# Mutating a minibinder against a CREG-like beta-barrel protein

The target, a CREG-like beta-barrel domain-containing protein from Betaproteobacteria: MTPAHAQLLRDLLHTQQVAALGTLHQGQPYVSMVPFARRPGGTDFIIHVSQLAAHTKDMQTHPSVSLLVMALSTPEVMAQETARITVQGEALQLARDTSEYAAARAAYLARFPQSEPMFGFADFWLFAIVPEAIRFVGGFAQATTISPETFARLLVES

The starting binder, 87 residues long: GEEERREDLEITKRALRILRENGVKNWAFLKQIVDMALDAAGGDFSEESQELAEEFFEYEDDSGDLDDEEYEEIYDIMEEFIDDLLR

Predicted starting complex, target first:
């Protein structure tokens, strides 16, 4: 992966605020939209989701998930050329009385300060999505499979 | 059951009011509340509820934040939507 491709990946994750989240819903694929933050110094994706939402119950039942983060399409860019990242991983529900929860909350609020009131809701949970396989498409014919270790190194680069 | 459904919708309504009181304008978070309401309702909607949901989705914006006029209209629509589901 070139320095330019690594920067495209970082730019994508910086500019896009929402991901498509894939879960298993009663044994069937289900896709929903979630705002996300990233754990500083790590690879985890942080989401803050309602217990009432289907995807939350899905993750509690079966933690295997996927995320798609994709740049917005323009009339000048074909969909298959649009920068995007697919992450396959495991969703871990964070217990509120832990340092892991506090760090994830801080990361989420750093990205979404307006969401602070939602942390007062008893029915919302933080999940950390831990990547196990990453595929990045930076443009035409630019698909790369990335290990979690390589992903961590790429995210530290500034 | 119906009692659980109503409890979930009341929780959703309270969440919406708290976001409104705090001036939350970001579309993605407002959509999370709509998704909560849709999931709590269980998929059976009156024609009126379907029309309110459609009106809500007309406010989708690529920028992610609603302007001040859209803000008041969308919260009014969302409150009416949840109230209709509670009826």
């Amino acid at each position: 992966m070139t320095p330019a491709h690594a920067q495209l990946l970082r730019d994508l994750l910086h500019t896009q605020q929402v991901a498509a989240l894939g879960t298993l819903h009663q044994g069937q694929p289900y896709v929903s939209m979630v705002p996300f933050a990233r754990r500083p110094g790590g690879t985890d994706f942080i989401i803050h989701v309602s217990q009432l939402a289907a995807h939350t119950k899905d993750m509690q039942t079966h933690p295997s998930v996927s995320l798609l983060v994709m740049a917005l399409s323009t009339p000048e860019v074909m969909a298959q050329e649009t920068a995007r990242i697919t992450v396959q991983g495991e969703a871990l529900q964070l217990a509120r009385d832990t340092s892991e929860y506090a760090a994830a909350r801080a990361a989420y609020l750093a990205r979404f300060p307006q969401s602070e009131p939602m942390f007062g809701f008893a029915d919302f949970w933080l999940f950390a999505i831990v990547p196990e396989a990453i595929r990045f498409v930076g443009g035409f014919a630019q698909a790369t499979t990335i290990s979690p270790e390589t992903f961590a190194r790429l995210l530290v680069e500034s | 059951g119906e009692e659980e459904r109503r409890e979930d919708l009341e929780i959703t309504k309270r969440a919406l009011r708290i976001l409104r009181e705090n001036g939350v304008k970001n579309w993605a978070f407002l959509k999370q509340i709509v998704d909560m309401a849709l999931d709590a309702a269980g998929g059976d909607f009156s024609e009126e509820s379907q029309e309110l949901a459609e009106e809500f989705f007309e406010y989708e914006d690529d920028s992610g934040d609603l302007d001040d006029e859209e803000y008041e209209e969308i919260y009014d629509i969302m409150e009416e939507f949840i109230d209709d589901l509670l009826r």

The binder's first helix lies against the target's Leu52, Pro117, Met118 and Phe121. Its second helix reaches the target's strands around Pro35, His48, Ser50 and Phe124, and inserts the binder's Phe29 among the target's Pro35, Tyr108, Phe112, Ser115 and Met118.

All structures and binding effects here are model predictions, not experimental findings. Each design mutates the best binder so far, the working design, and is compared with it.

## N26S

Q: How does N26S affect the thermodynamic favourability of binding?

A: It is predicted to go down. The binder's Asn26, in the loop between the first two helices, only grazes the target's Gln17 and Gln114. The serine variant cannot be placed reliably on the target, so contacts offer no explanation. The starting binder remains the working design.

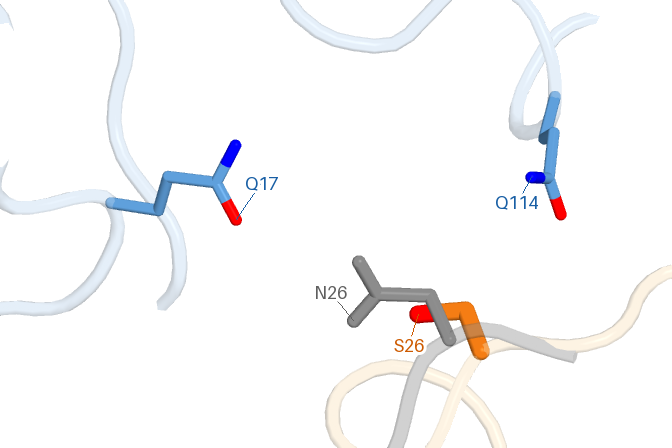
N26S near the target's Gln17 and Gln114, with the old side chain gray, the new one orange and target residues blue. Only one of the repeated predictions is pictured each time, with dashes for its possible hydrogen bonds; only those that persist from model to model count as bonds in the text.

## A15I + V24A + K31Q

Q: Does the A15I + V24A + K31Q variant hold the target more tightly?

A: Seemingly not; its predicted grip loosens. Beforehand, the binder's Ala15 rests on the target's Phe121, Val24 brushes the target's Gln114, and Lys31 lies against the target's Met33. The variant has no dependable pose, and we cannot single out a cause. All three are dropped.

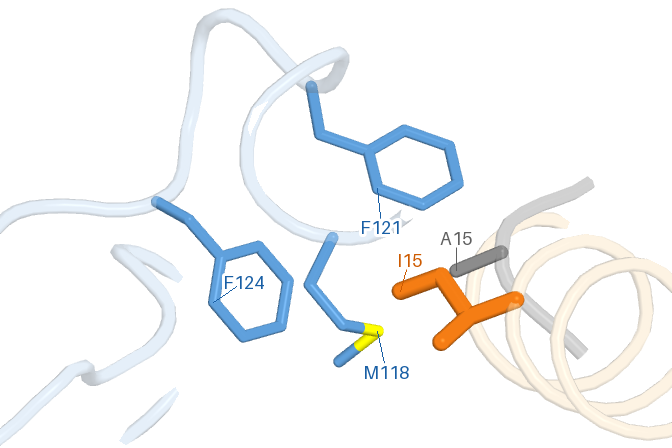
A15I beside the target's Met118, Phe121 and Phe124.

## A15K

Q: A quick check on A15K: gain, loss, or wash?

A: A predicted gain. In the first helix, lysine keeps alanine's contact with the target's Phe121, adds Phe124, and forms a salt bridge with Asp123. Its hydrocarbon stem suits aromatic rings and its positive tip suits a carboxylate. That probably outweighs the packing this helix loses on the target's Leu52 and Met118. A15K joins the working design.

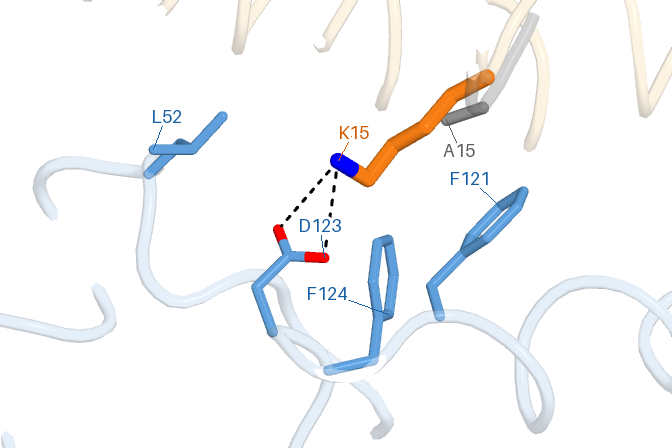
A15K with the target's Leu52, Phe121, Asp123 and Phe124.

## S63N

Q: What is S63N likely to do to binding?

A: Likely nothing, by prediction. This binder loop position trades a glancing contact with the target's Gln17 for one with Leu72. Hydrogen bonds from the binder's Asn26 to the target's Gln17, and from its Asp65 to the target's Gln114, disappear without evident cost. We keep Ser63.

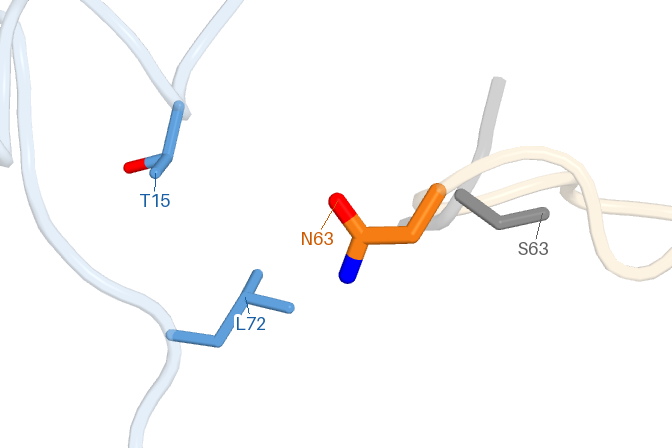
S63N near the target's Thr15 and Leu72.

## N26S with Lys15 present

Q: Plainly, does N26S help or harm binding now?

A: Neither, really, in the model. The binder's Asn26 now hydrogen-bonds to the target's Gln17, whereas the shorter serine just skims Gln114. The binder's Asp65 also loses its bond to that Gln114. Perhaps Lys15 steadies the complex enough to tolerate a previously harmful mutation. The working design stands.

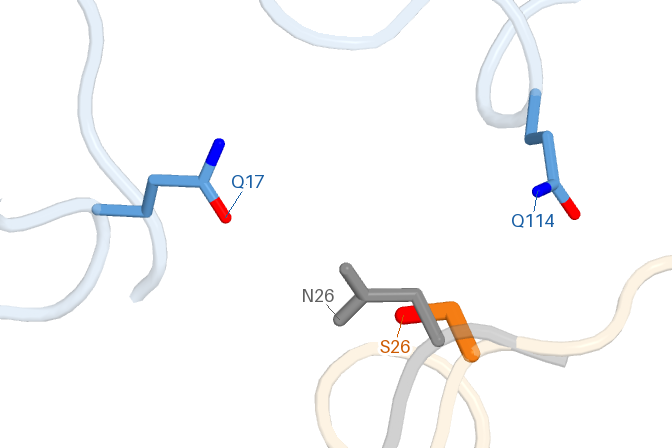
N26S beside the target's Gln17 and Gln114.

## D62E

Q: Is binding preserved in the D62E variant?

A: Yes, predicted binding is essentially preserved. Both acids at this binder loop position lie against the target's Leu72, so the extra methylene changes neither charge nor partner. Asp62 stays.

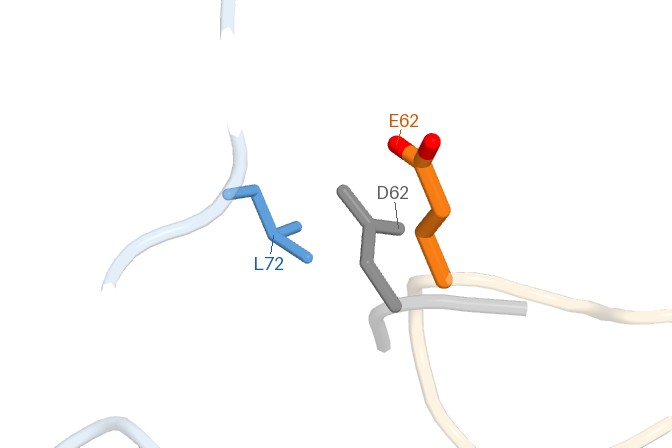
D62E next to the target's Leu72.

## M36L

Q: What happens to the favourability of binding with M36L?

A: It is computed to go up. Methionine, in the binder's second helix, contacts the target's Ser50 and Phe124; leucine contacts Ser50, Leu52 and Ala53. The branched, less flexible side chain may fit this largely nonpolar patch better, even though the binder's Asp39 loses its hydrogen bond to the target's Ala54 backbone. M36L is carried forward.

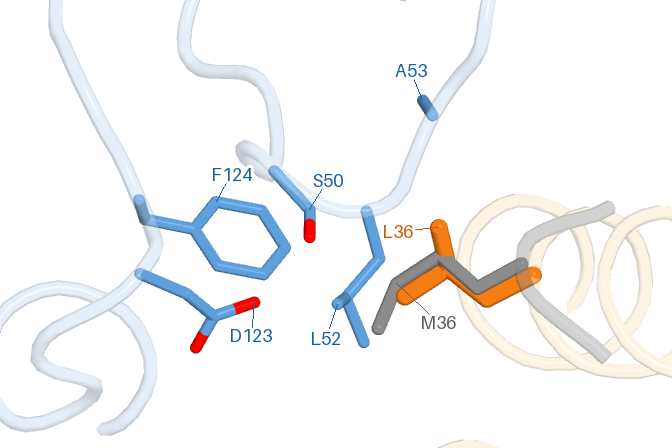
M36L among the target's Ser50, Leu52, Ala53, Asp123 and Phe124.

## K31N + D65N

Q: Does K31N + D65N tighten the binder's hold?

A: Seemingly not; the modelled grip stays similar. Asn31, in the binder's second helix, largely gives up lysine's packing on the target's Met33, and loop residue Asn65 loses aspartate's hydrogen bond to the target's Gln114. The binder's Asp39 regains its bond to the target's Ala54, possibly compensating. Neither mutation is kept.

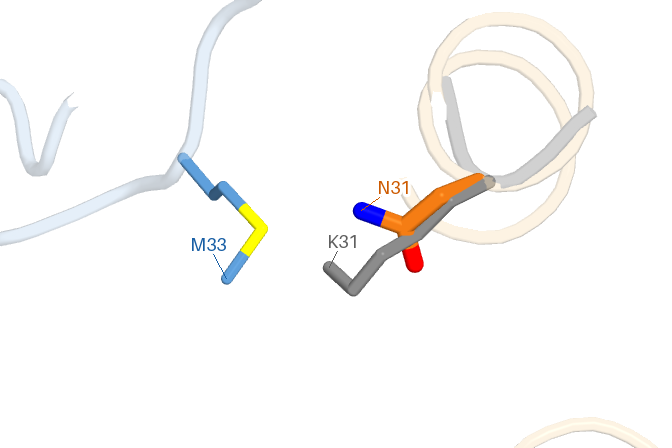
K31N beside the target's Met33.

## K15N + N22Y + L36M

Q: Is K15N + N22Y + L36M a gain, a loss, or a wash?

A: A large predicted loss. The binder's Asn15 still touches the target's Phe121, but loses Phe124 and has a hydrogen bond to Asp123 in place of the salt bridge. Tyr22, like asparagine, rests on the target's Pro117, while Met36 only skims the surface leucine packed against.

The binder shifts, gaining some contacts but pulling its Phe29 off the target's Pro35 and Phe112. Removing two earlier gains is a plausible cause, though the mutations cannot be separated. We discard them.

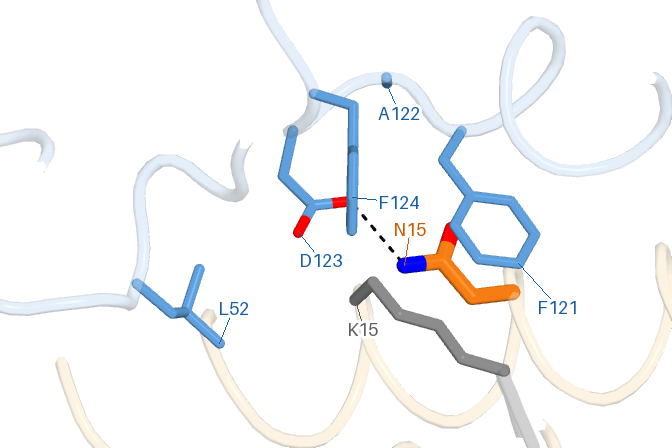
K15N with the target's Leu52, Phe121, Asp123 and Phe124.

## N26P

Q: What should we expect N26P to do to binding?

A: Diminish it, the model suggests. Proline leans on the target's Gln114 and gives up asparagine's hydrogen bond to Gln17. Serine lost that bond harmlessly once Lys15 was present, so the likelier problem is proline's ring constraining the binder's loop. Asn26 stays.

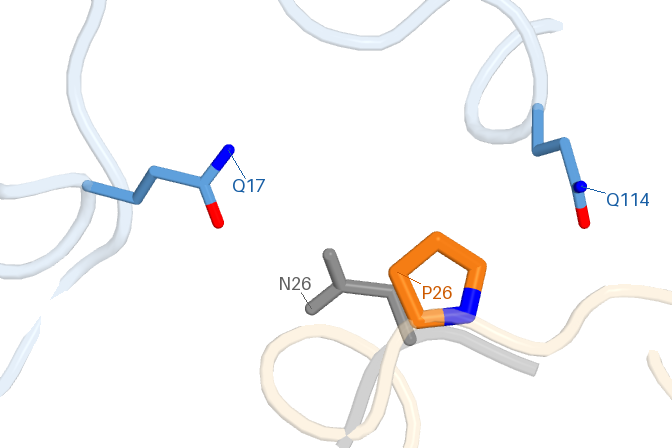
N26P near the target's Gln17 and Gln114.

## A28I + Y59F + D65N

Q: Put plainly, does A28I + Y59F + D65N help or harm?

A: It helps predicted binding. In the binder's second helix, Ala28 hardly reaches the target, whereas isoleucine packs against the target's Gln17, Val18 and Pro35. The binder's Val24 also settles on the target's Pro117. Position 59, in the third helix, makes no lasting contact either way, and Asn65 gives up the bond to the target's Gln114.

Filling space with a larger hydrophobic side chain is an appealing explanation, but A28I is never tested alone. All three enter the working design.

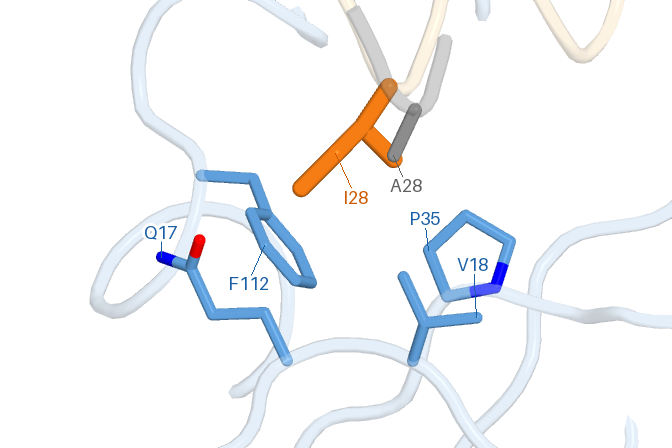
A28I with the target's Gln17, Val18, Pro35 and Phe112.

## N26Y

Q: Does binding survive N26Y?

A: Yes, it is expected to stay about the same. The binder's Asn26 now merely brushes the target's Gln114. Tyrosine packs on the target's Phe112 and Gln114 and hydrogen-bonds to Gln17, yet the added contacts bring no evident benefit. We keep asparagine.

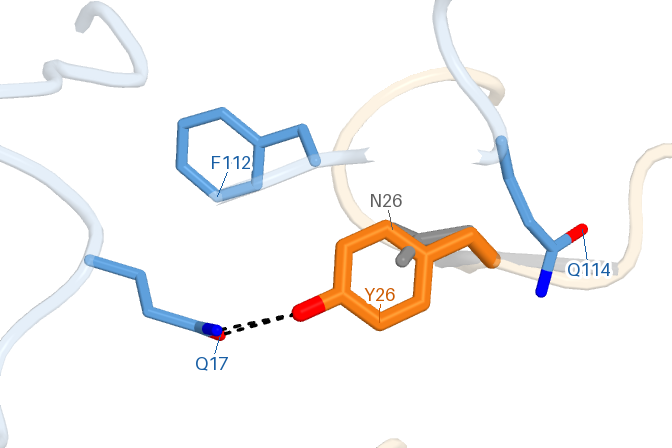
N26Y with the target's Gln17, Phe112 and Gln114.

## K15I + N26Y + F29N

Q: How does the favourability of binding respond to K15I + N26Y + F29N?

A: It is predicted to fall sharply. The binder's Ile15 retains the target's Phe121 but loses Phe124 and the Asp123 salt bridge. Tyr26 again lies on the target's Phe112 and Gln114. Small, polar Asn29 hydrogen-bonds to the target's Ser115 but abandons phenylalanine's contacts with Pro35, Tyr108 and Phe112. The pose shifts, breaking the backbone hydrogen bond between the binder's Lys25 and the target's Gln114.

Since N26Y alone is neutral, suspicion falls on the other two mutations. None is kept.

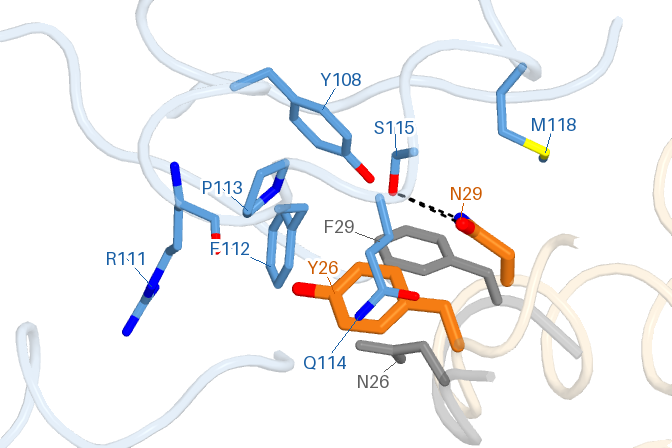
F29N and N26Y with the target's Tyr108, Phe112, Gln114, Ser115 and Met118.

## I18T + N26S

Q: Does the I18T + N26S variant grip more tightly?

A: Seemingly yes, by prediction. In the binder's first helix, threonine contacts the target's Phe121 as isoleucine did, and Ser26 grazes the target's Gln114 as asparagine did. The contacts do not explain the gain, and neither mutation is tested alone in this background. Both are carried forward.

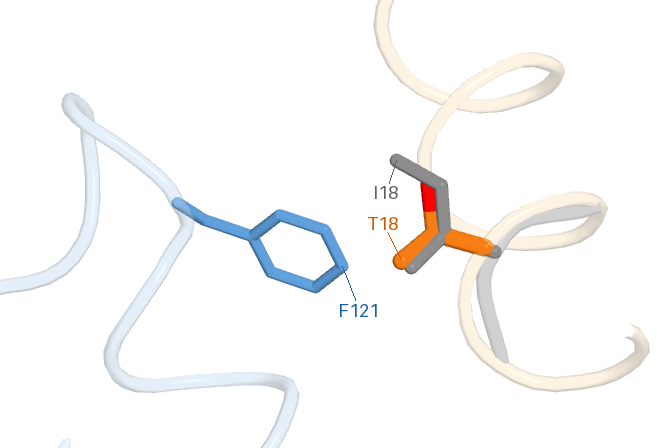
I18T against the target's Phe121.

## D8K + L19Y + G23S

Q: Gain, loss, or wash for D8K + L19Y + G23S?

A: A heavy loss in predicted binding. The binder's Asp8 barely meets the target's Leu52, while Lys8 brings positive charge near the target's Lys57. Tyr19 adds the target's Met118 to leucine's contact with Phe121, and Ser23, like glycine, skims the target's Gln114.

Elsewhere, the binder's Val24, Gln32 and Leu36 lose the target's Pro117, His48 and Phe124, respectively. Charge repulsion, tyrosine's bulk or lost glycine flexibility could each contribute. The working design stands.

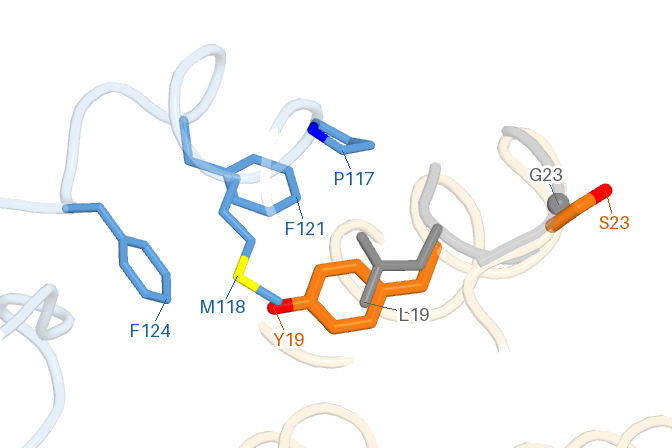
L19Y and G23S with the target's Pro117, Met118, Phe121 and Phe124.

## What this target wants

The best design carries A15K + I18T + N26S + A28I + M36L + Y59F + D65N. It is predicted to bind far better than the start, through a confidently modelled interface.

Its sequence: GEEERREDLEITKRKLRTLRENGVKSWIFLKQIVDLALDAAGGDFSEESQELAEEFFEFEDDSGNLDDEEYEEIYDIMEEFIDDLLR

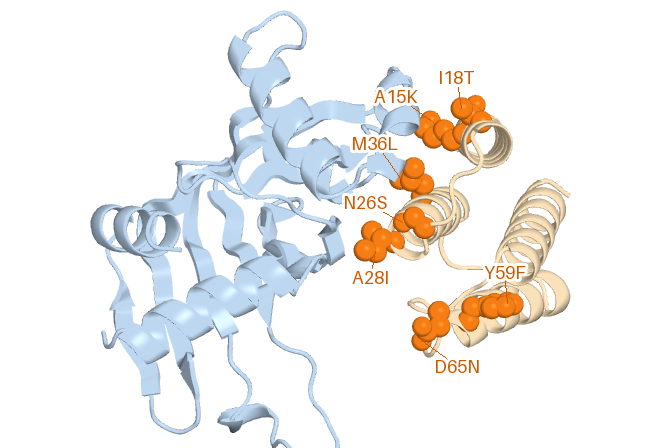
The final complex, with the target pale blue, the binder pale orange and side chains that differ from the start as orange spheres.

The predictions most directly favor lysine at binder position 15, spanning the target's Phe121 and Phe124 to reach Asp123, and leucine at 36, against the target's Ser50, Leu52 and Ala53. With less direct evidence, they favor an aromatic ring at 29, in the pocket lined by the target's Tyr108 and Phe112, and a branched hydrophobe at 28, by the target's Val18 and Pro35.

The binder's Thr18 and Leu19 also cover the target's Phe121, and its Asn22 and Val24 meet the target's Pro117. Hydrogen bonds from the binder's Lys25 to the target's Gln114, and from its Gln32 to the target's His48, support this packing.

Binder positions 62 and 63 tolerate the conservative mutations tried, and 26 accepts serine or tyrosine with Lys15 present. The predictions argue against proline at 26 and, from combined mutations only, against removing the charge at 15, putting a small polar residue at 29, or placing positive charge near the target's Lys57.